The starting design is a nanobody directed at an S41 family peptidase from Bacteroidota, and the modelling cannot place it on that target with any confidence. All structures and binding outcomes described here are computed predictions, and none comes from an experiment.

Target sequence: MQPPITTLRSINIDWYRWSGDTSYKLLDGNIGYVTLEFIKKAEIPILKDLFKNTKGIIIDIRNYPSTFVPFLLGPYFVSSPTPFVKFTKFNIDNPGEFPFTDPLIIPKGETVYKGKLVVLINENSQSQSEYTTMAFKAGDCTTVLGSTTAGADGTVSYIYLPGGLLTRISGTGIYYPDGTQTQRVGIIPDVVVRPTIKGIEQGKDEVLEKAIEIIND

Starting nanobody: DVQLVESGGGLVQPGGSLRLSCAASGRTLILDKMGWFRQAPGKEREFIGAIELGDGKTYYALSEKGRFTISRDNSKNTLYLQMNSLRPEDTAVYYCAAKDILGYRFSGKIDYWGQGTLVTVSS

Residues are numbered sequentially along each chain, with no antibody numbering scheme. Each variant is made from the best design so far, called the template, and compared with it.

## Variant 1: D100R/F106R

Two arginines enter CDR3, replacing the acidic Asp100 and the aromatic Phe106, neither of which has a reliably modelled partner. The variant is expected to be a much stronger binder and becomes the template.

Arg100 forms a salt bridge with target Glu209, hydrogen-bonds to the backbone of Gln202 and lies against Lys204 despite their like charges. Binder Arg106 pairs with target Asp205. Matching these two carboxylates probably helps settle the loop, though the gain cannot be assigned to either replacement alone.

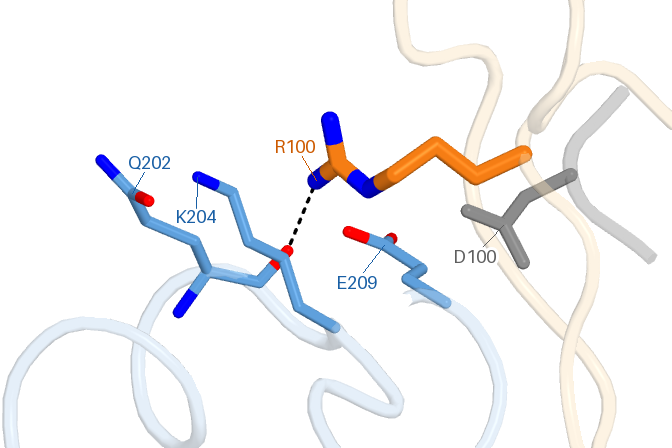
D100R beside target Gln202, Lys204 and Glu209, with the old side chain in gray, the new one in orange and target residues in blue. Here and below, any dashes link polar atoms that lie close in one sampled model; the text counts only contacts that most of the models share.

## Variant 2: R100E

Glutamate reverses the charge of Arg100, which contacts target Gln202, Lys204 and Glu209. Predicted binding is about the same, and the template keeps arginine.

Glu100 bridges to target Lys204 while sitting near the like-charged Glu209. The nanobody shifts: its Lys33 reaches the backbone of target Asp14 and Arg17, its Phe47 leaves target Trp15, and its Arg106 nears target Arg62. Because this patch offers both charges, one salt bridge may substitute for the other.

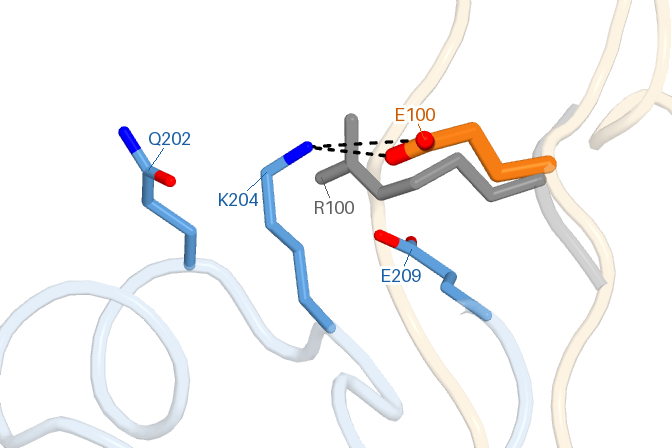
R100E with target Gln202, Lys204 and Glu209.

## Variant 3: G54K

Gly54 in CDR2, which just grazes target Leu26, Leu27 and Asp28, becomes lysine. The predicted loss is large, and glycine stays.

The nanobody no longer has a dependable placement, so there are no new contacts to interpret. A long side chain may not fit here, or the loop may need the backbone freedom of glycine.

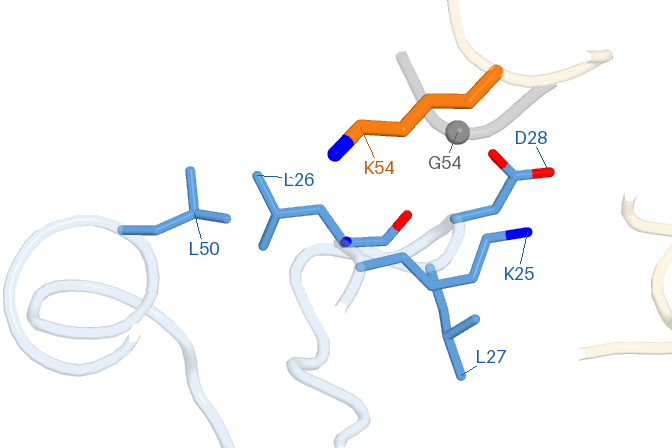
G54K with target Lys25, Leu26, Leu27, Asp28 and Leu50.

## Variant 4: K99I

Lys99 in CDR3 rests against Trp15 on a target helix. Replacing it with isoleucine brings a predicted gain, and the variant becomes the template.

Ile99 touches both Trp15 and Tyr16 of the target, while binder Lys33 gains a hydrogen bond to the backbone of target Arg17. A branched hydrocarbon probably suits these aromatic rings because it covers them without the cost of partly burying a charge.

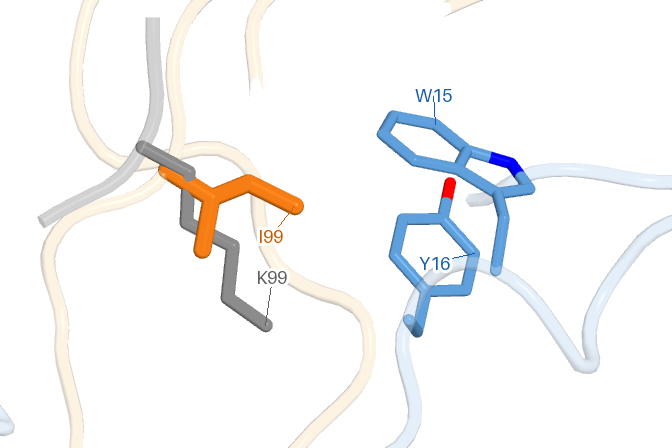
K99I with target Trp15 and Tyr16.

## Variant 5: L53F

Phenylalanine replaces Leu53, a CDR2 residue lying against Asp28 in a target loop. A much weaker binder is expected, so leucine is retained.

Phe53 still meets target Asp28, but the nanobody moves, and its framework residue Phe37 comes against target Ile11. The rigid ring finds no additional partner and may be accommodated only by disturbing the fit elsewhere.

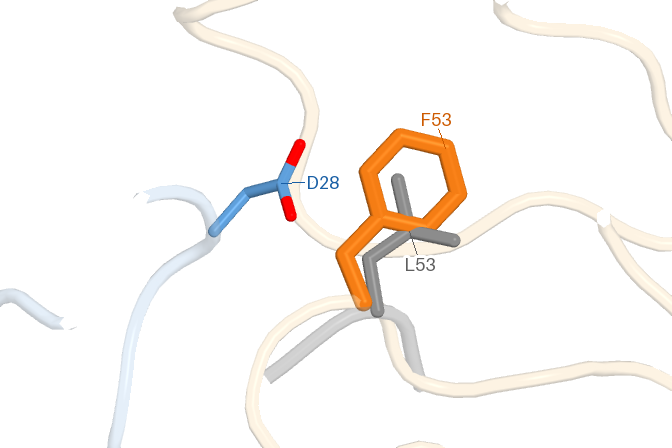
L53F with target Asp28.

## Variant 6: D32Q/R100D

Asp32 in CDR1, salt-bridged to target Lys25, becomes neutral glutamine. Binder Arg100, which engages target Gln202, Lys204 and Glu209, returns to aspartate. Together they give a large predicted loss, and neither is kept.

No reliable binding arrangement emerges. Removing salt bridges from two separate loops is a plausible cause, but this variant cannot show how much each replacement matters.

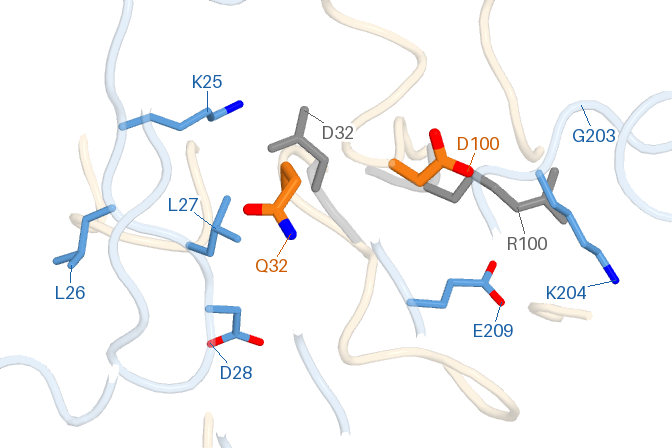
D32Q/R100D with target residues including Lys25, Asp28, Lys204 and Glu209.

## Variant 7: R100D/L102F

Aspartate replaces Arg100, the partner of target Glu209, while phenylalanine replaces Leu102. Both old CDR3 side chains lean on target Lys204. This variant is expected to be a far weaker binder, and the template stands.

Asp100 holds no lasting contact, although Phe102 spreads across target Lys204, Asp205, Leu208 and Glu209. In the shifted complex, binder Arg105 pairs with target Asp205, but binder Leu29, Ile101 and Gly103 lose contacts. The new interactions apparently fail to repay those lost, with either replacement a possible cause on this evidence.

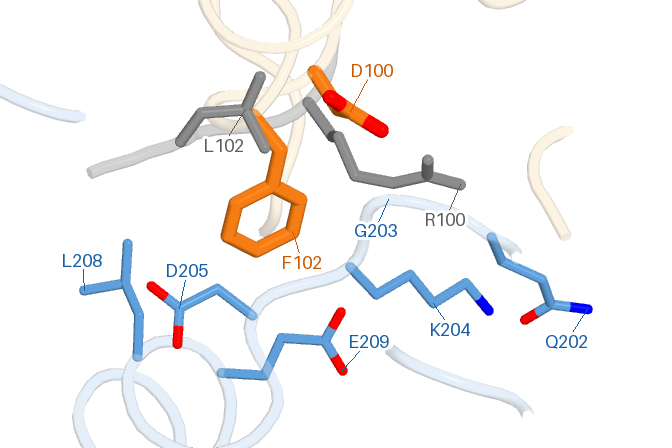
R100D/L102F with target Gln202 through Asp205, Leu208 and Glu209.

## Variant 8: R100K

Lysine preserves the positive charge of Arg100, which bridges to target Glu209 and also contacts Gln202 and Lys204. The result is a large predicted loss, and arginine remains.

Lys100 keeps the contacts with target Gln202 and Lys204 but makes no salt bridge. Binder Leu29 also leaves target Asn216, while binder Phe37 meets target Ile11. Arginine's broad guanidinium group can probably serve a backbone carbonyl and a carboxylate together, where lysine's single amine cannot.

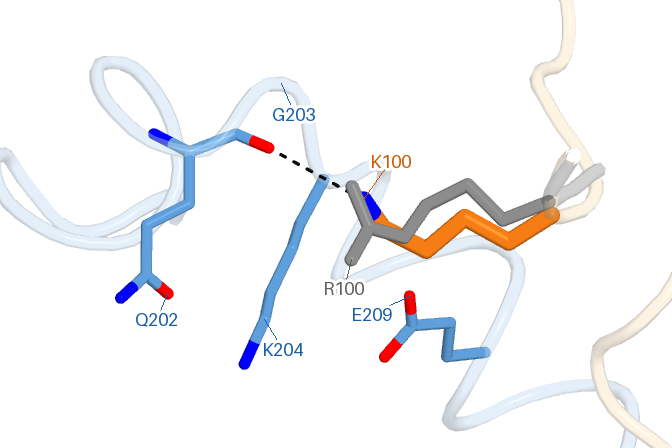
R100K with target Gln202, Gly203, Lys204 and Glu209.

## Variant 9: L53W

Leu53, the CDR2 neighbour of target Asp28, is replaced by tryptophan. Binding is predicted to be much weaker, and the replacement is dropped.

The indole still lies on target Asp28, and binder Tyr104 gains a contact with target Glu37. These contacts do not explain the loss, but the similar result with phenylalanine suggests that the site tolerates aromatic bulk poorly.

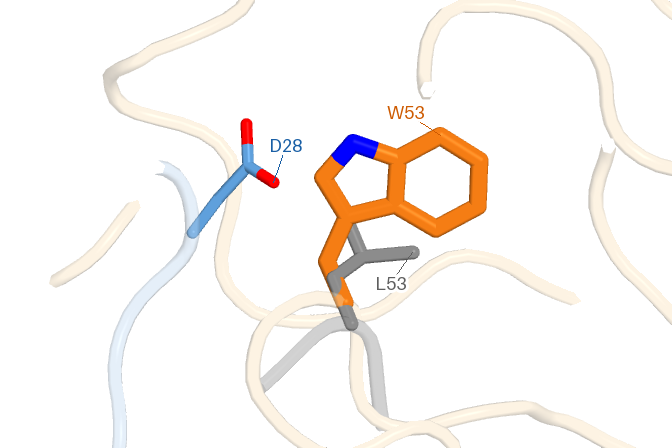
L53W with target Asp28.

## Variant 10: L29F

In CDR1, Leu29 touches Asn216 on a target helix and is exchanged for phenylalanine. The prediction is essentially unchanged, so the template keeps leucine.

The nanobody shifts, and Phe29 lies on target Ile212 and Glu213, about a helical turn away. It seems to trade one patch of surface for another of similar value.

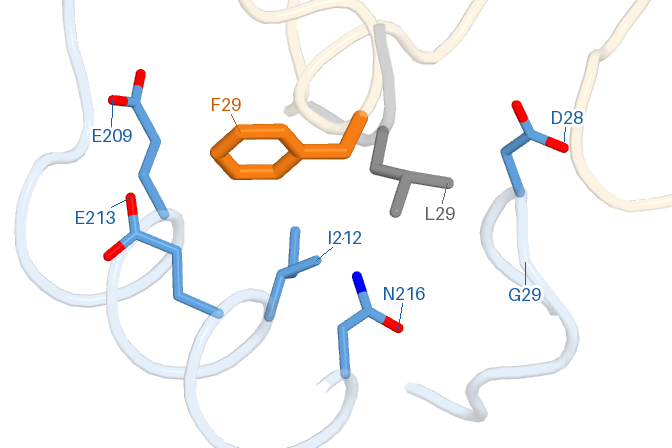
L29F with target residues including Ile212, Glu213 and Asn216.

## Variant 11: D32Y

Tyrosine takes the place of Asp32, the CDR1 residue paired with Lys25 on a target strand. A large predicted loss follows, and aspartate is kept.

The complex can no longer be modelled with confidence. Tyrosine removes the charge and adds bulk, and either could be responsible. A need for the salt bridge would also fit the result of D32Q/R100D.

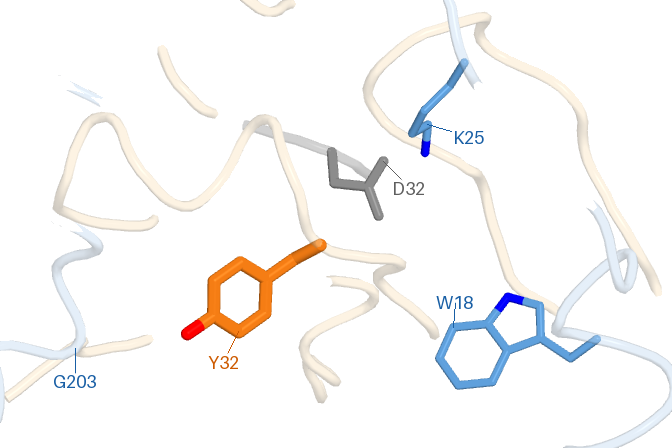
D32Y with target Trp18, Lys25 and Gly203.

## Variant 12: L102Y

Leu102 in CDR3, which rests on target Lys204, becomes tyrosine. The variant is expected to bind about as well as the template, which stays as it is.

With some movement of the nanobody, Tyr102 lies along the target loop at Gly203, Lys204 and Asp205. The wider contact brings no evident benefit, perhaps because this polar loop offers little hydrophobic surface to bury.

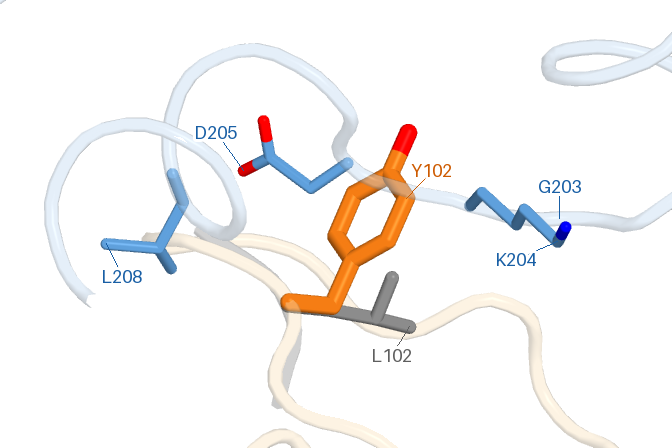
L102Y with target Gly203, Lys204, Asp205 and Leu208.

## Variant 13: L102F

Phenylalanine alone now replaces Leu102 beside target Lys204. Neither a gain nor a loss of note is predicted, and leucine stays.

Phe102 meets target Trp18, while binder Ile101 loses touch with target Leu27. Position 102 appears to accept several large side chains, which points to R100D as the likelier source of the loss in variant 7.

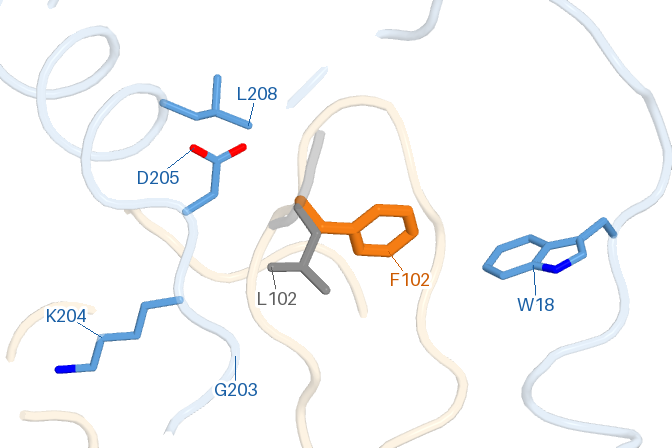
L102F with target Trp18, Gly203, Lys204, Asp205 and Leu208.

## Variant 14: R27H

Arg27 in CDR1 forms salt bridges with target Glu209 and Glu213. With histidine in its place, predicted binding holds roughly level, and the template is unchanged.

His27 has no persistent partner on the target. The arginine's bridges therefore seem to add little, possibly because water competes well for these charges.

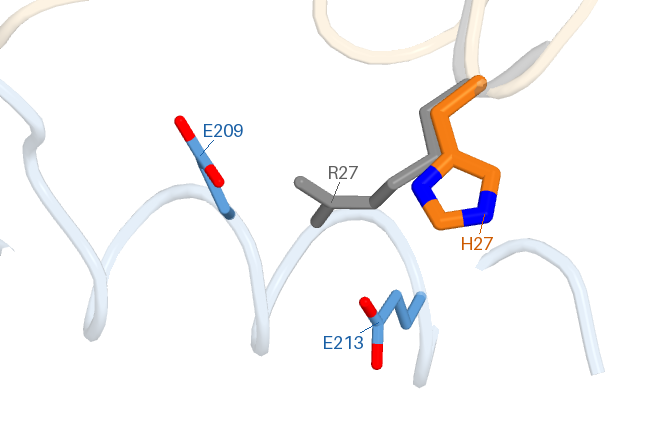
R27H with target Glu209 and Glu213.

## Variant 15: R100D

Arg100, in contact with target Gln202, Lys204 and Glu209, becomes aspartate with no accompanying replacement. The variant is expected to be a much weaker binder and is set aside.

Asp100 only brushes target Gly203. The nanobody shifts, and its Arg27, Leu29 and Gly103 lose their links to target Glu213, Asn216 and Asp205, respectively. Since glutamate is tolerated in an earlier template, negative charge alone is an unlikely cause. Aspartate is probably too short to form a salt bridge here.

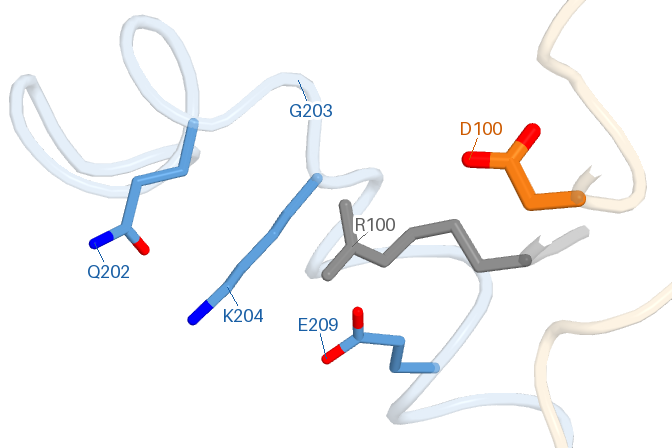
R100D with target Gln202, Gly203, Lys204 and Glu209.

## Variant 16: E52Y

Glu52 in CDR2, another salt-bridge partner of target Lys25, is changed to tyrosine. The predicted loss is large, so glutamate remains.

Tyr52 makes only glancing contact with target Trp18 and Gly20. The nanobody moves, gaining framework contacts with target Ile11 and Asp14 while losing CDR1 contacts with target Arg17 and Asn216. As at position 32, lost charge pairing, added bulk or both may be responsible.

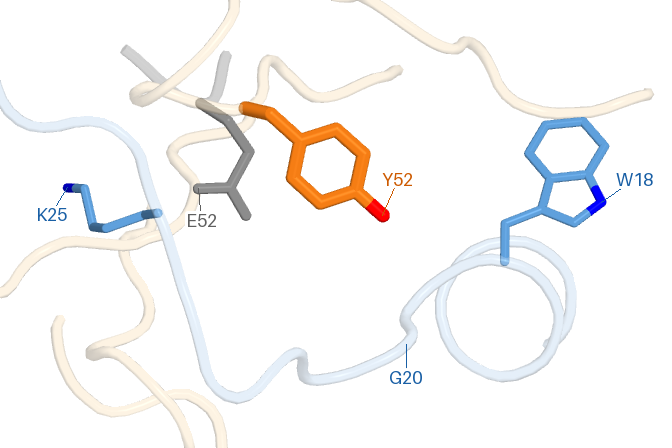
E52Y with target Trp18, Gly20 and Lys25.

## Variant 17: I101V

Ile101 in CDR3 sits among target Trp18, Leu27 and Leu208. Valine keeps its branching with one carbon fewer. The variant is expected to be a stronger binder and becomes the template.

Val101 lies against target Leu208 and Ile212, on one face of a helix. The smaller side chain may seat more comfortably there, although the contacts alone do not establish why it is favored.

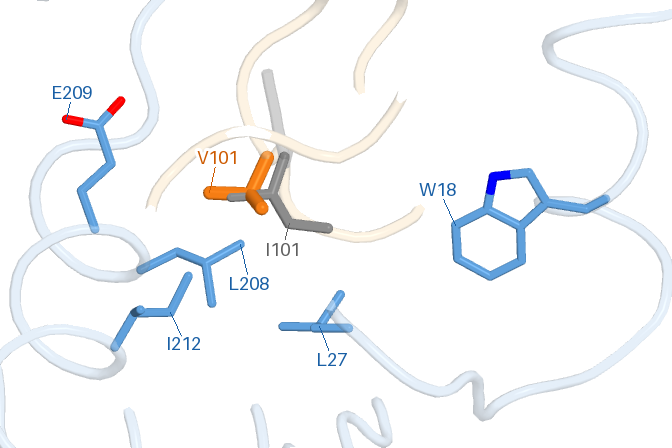
I101V with target Trp18, Leu27, Leu208, Glu209 and Ile212.

## The resulting design

The best design of the series is variant 17, which carries K99I/D100R/I101V/F106R relative to the start. It has a confidently modelled interface and is expected to be a much stronger binder than the starting nanobody.

Final sequence: DVQLVESGGGLVQPGGSLRLSCAASGRTLILDKMGWFRQAPGKEREFIGAIELGDGKTYYALSEKGRFTISRDNSKNTLYLQMNSLRPEDTAVYYCAAIRVLGYRRSGKIDYWGQGTLVTVSS

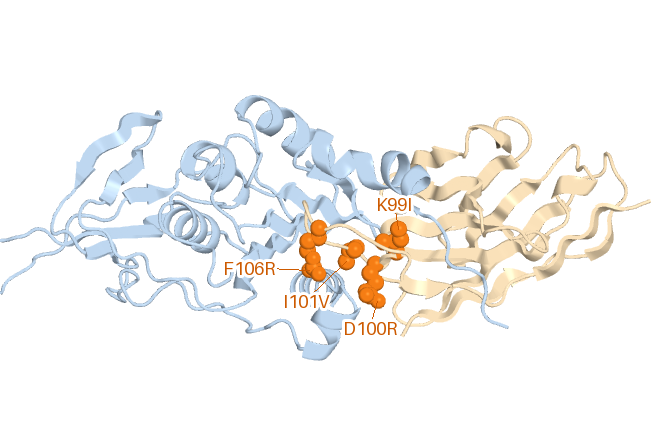
The whole final complex, with the target in pale blue, the binder in pale orange and the side chains that differ from the start as orange spheres.

## What the target asks of a binder

The predictions favor a CDR3 that combines charge pairing with compact hydrophobic side chains. Arginines at binder positions 100 and 106 meet target Glu209 and Asp205, although Arg106 is never tested alone. Position 100 seems to need a side chain that completes a salt bridge: arginine does, as does glutamate in the one template tried, while lysine and aspartate do not.

Isoleucine is preferred to lysine at binder position 99, against target Trp15 and Tyr16, and valine to isoleucine at 101, against target Leu208 and Ile212. Binder Phe37, Phe47 and Ile110 also gather around target Trp15, and binder Tyr104 lies on target Trp18, Thr35 and Phe38, but no variant tests these positions.

In CDR1 and CDR2, the predictions favor keeping Asp32 opposite target Lys25, along with Glu52, although the latter's salt bridge is not seen in the final model. They disfavor tyrosine at binder position 32 or 52, phenylalanine or tryptophan in place of Leu53, and lysine in place of Gly54. Binder positions 27, 29 and 102 tolerate the replacements tried, with no predicted advantage from an aromatic ring.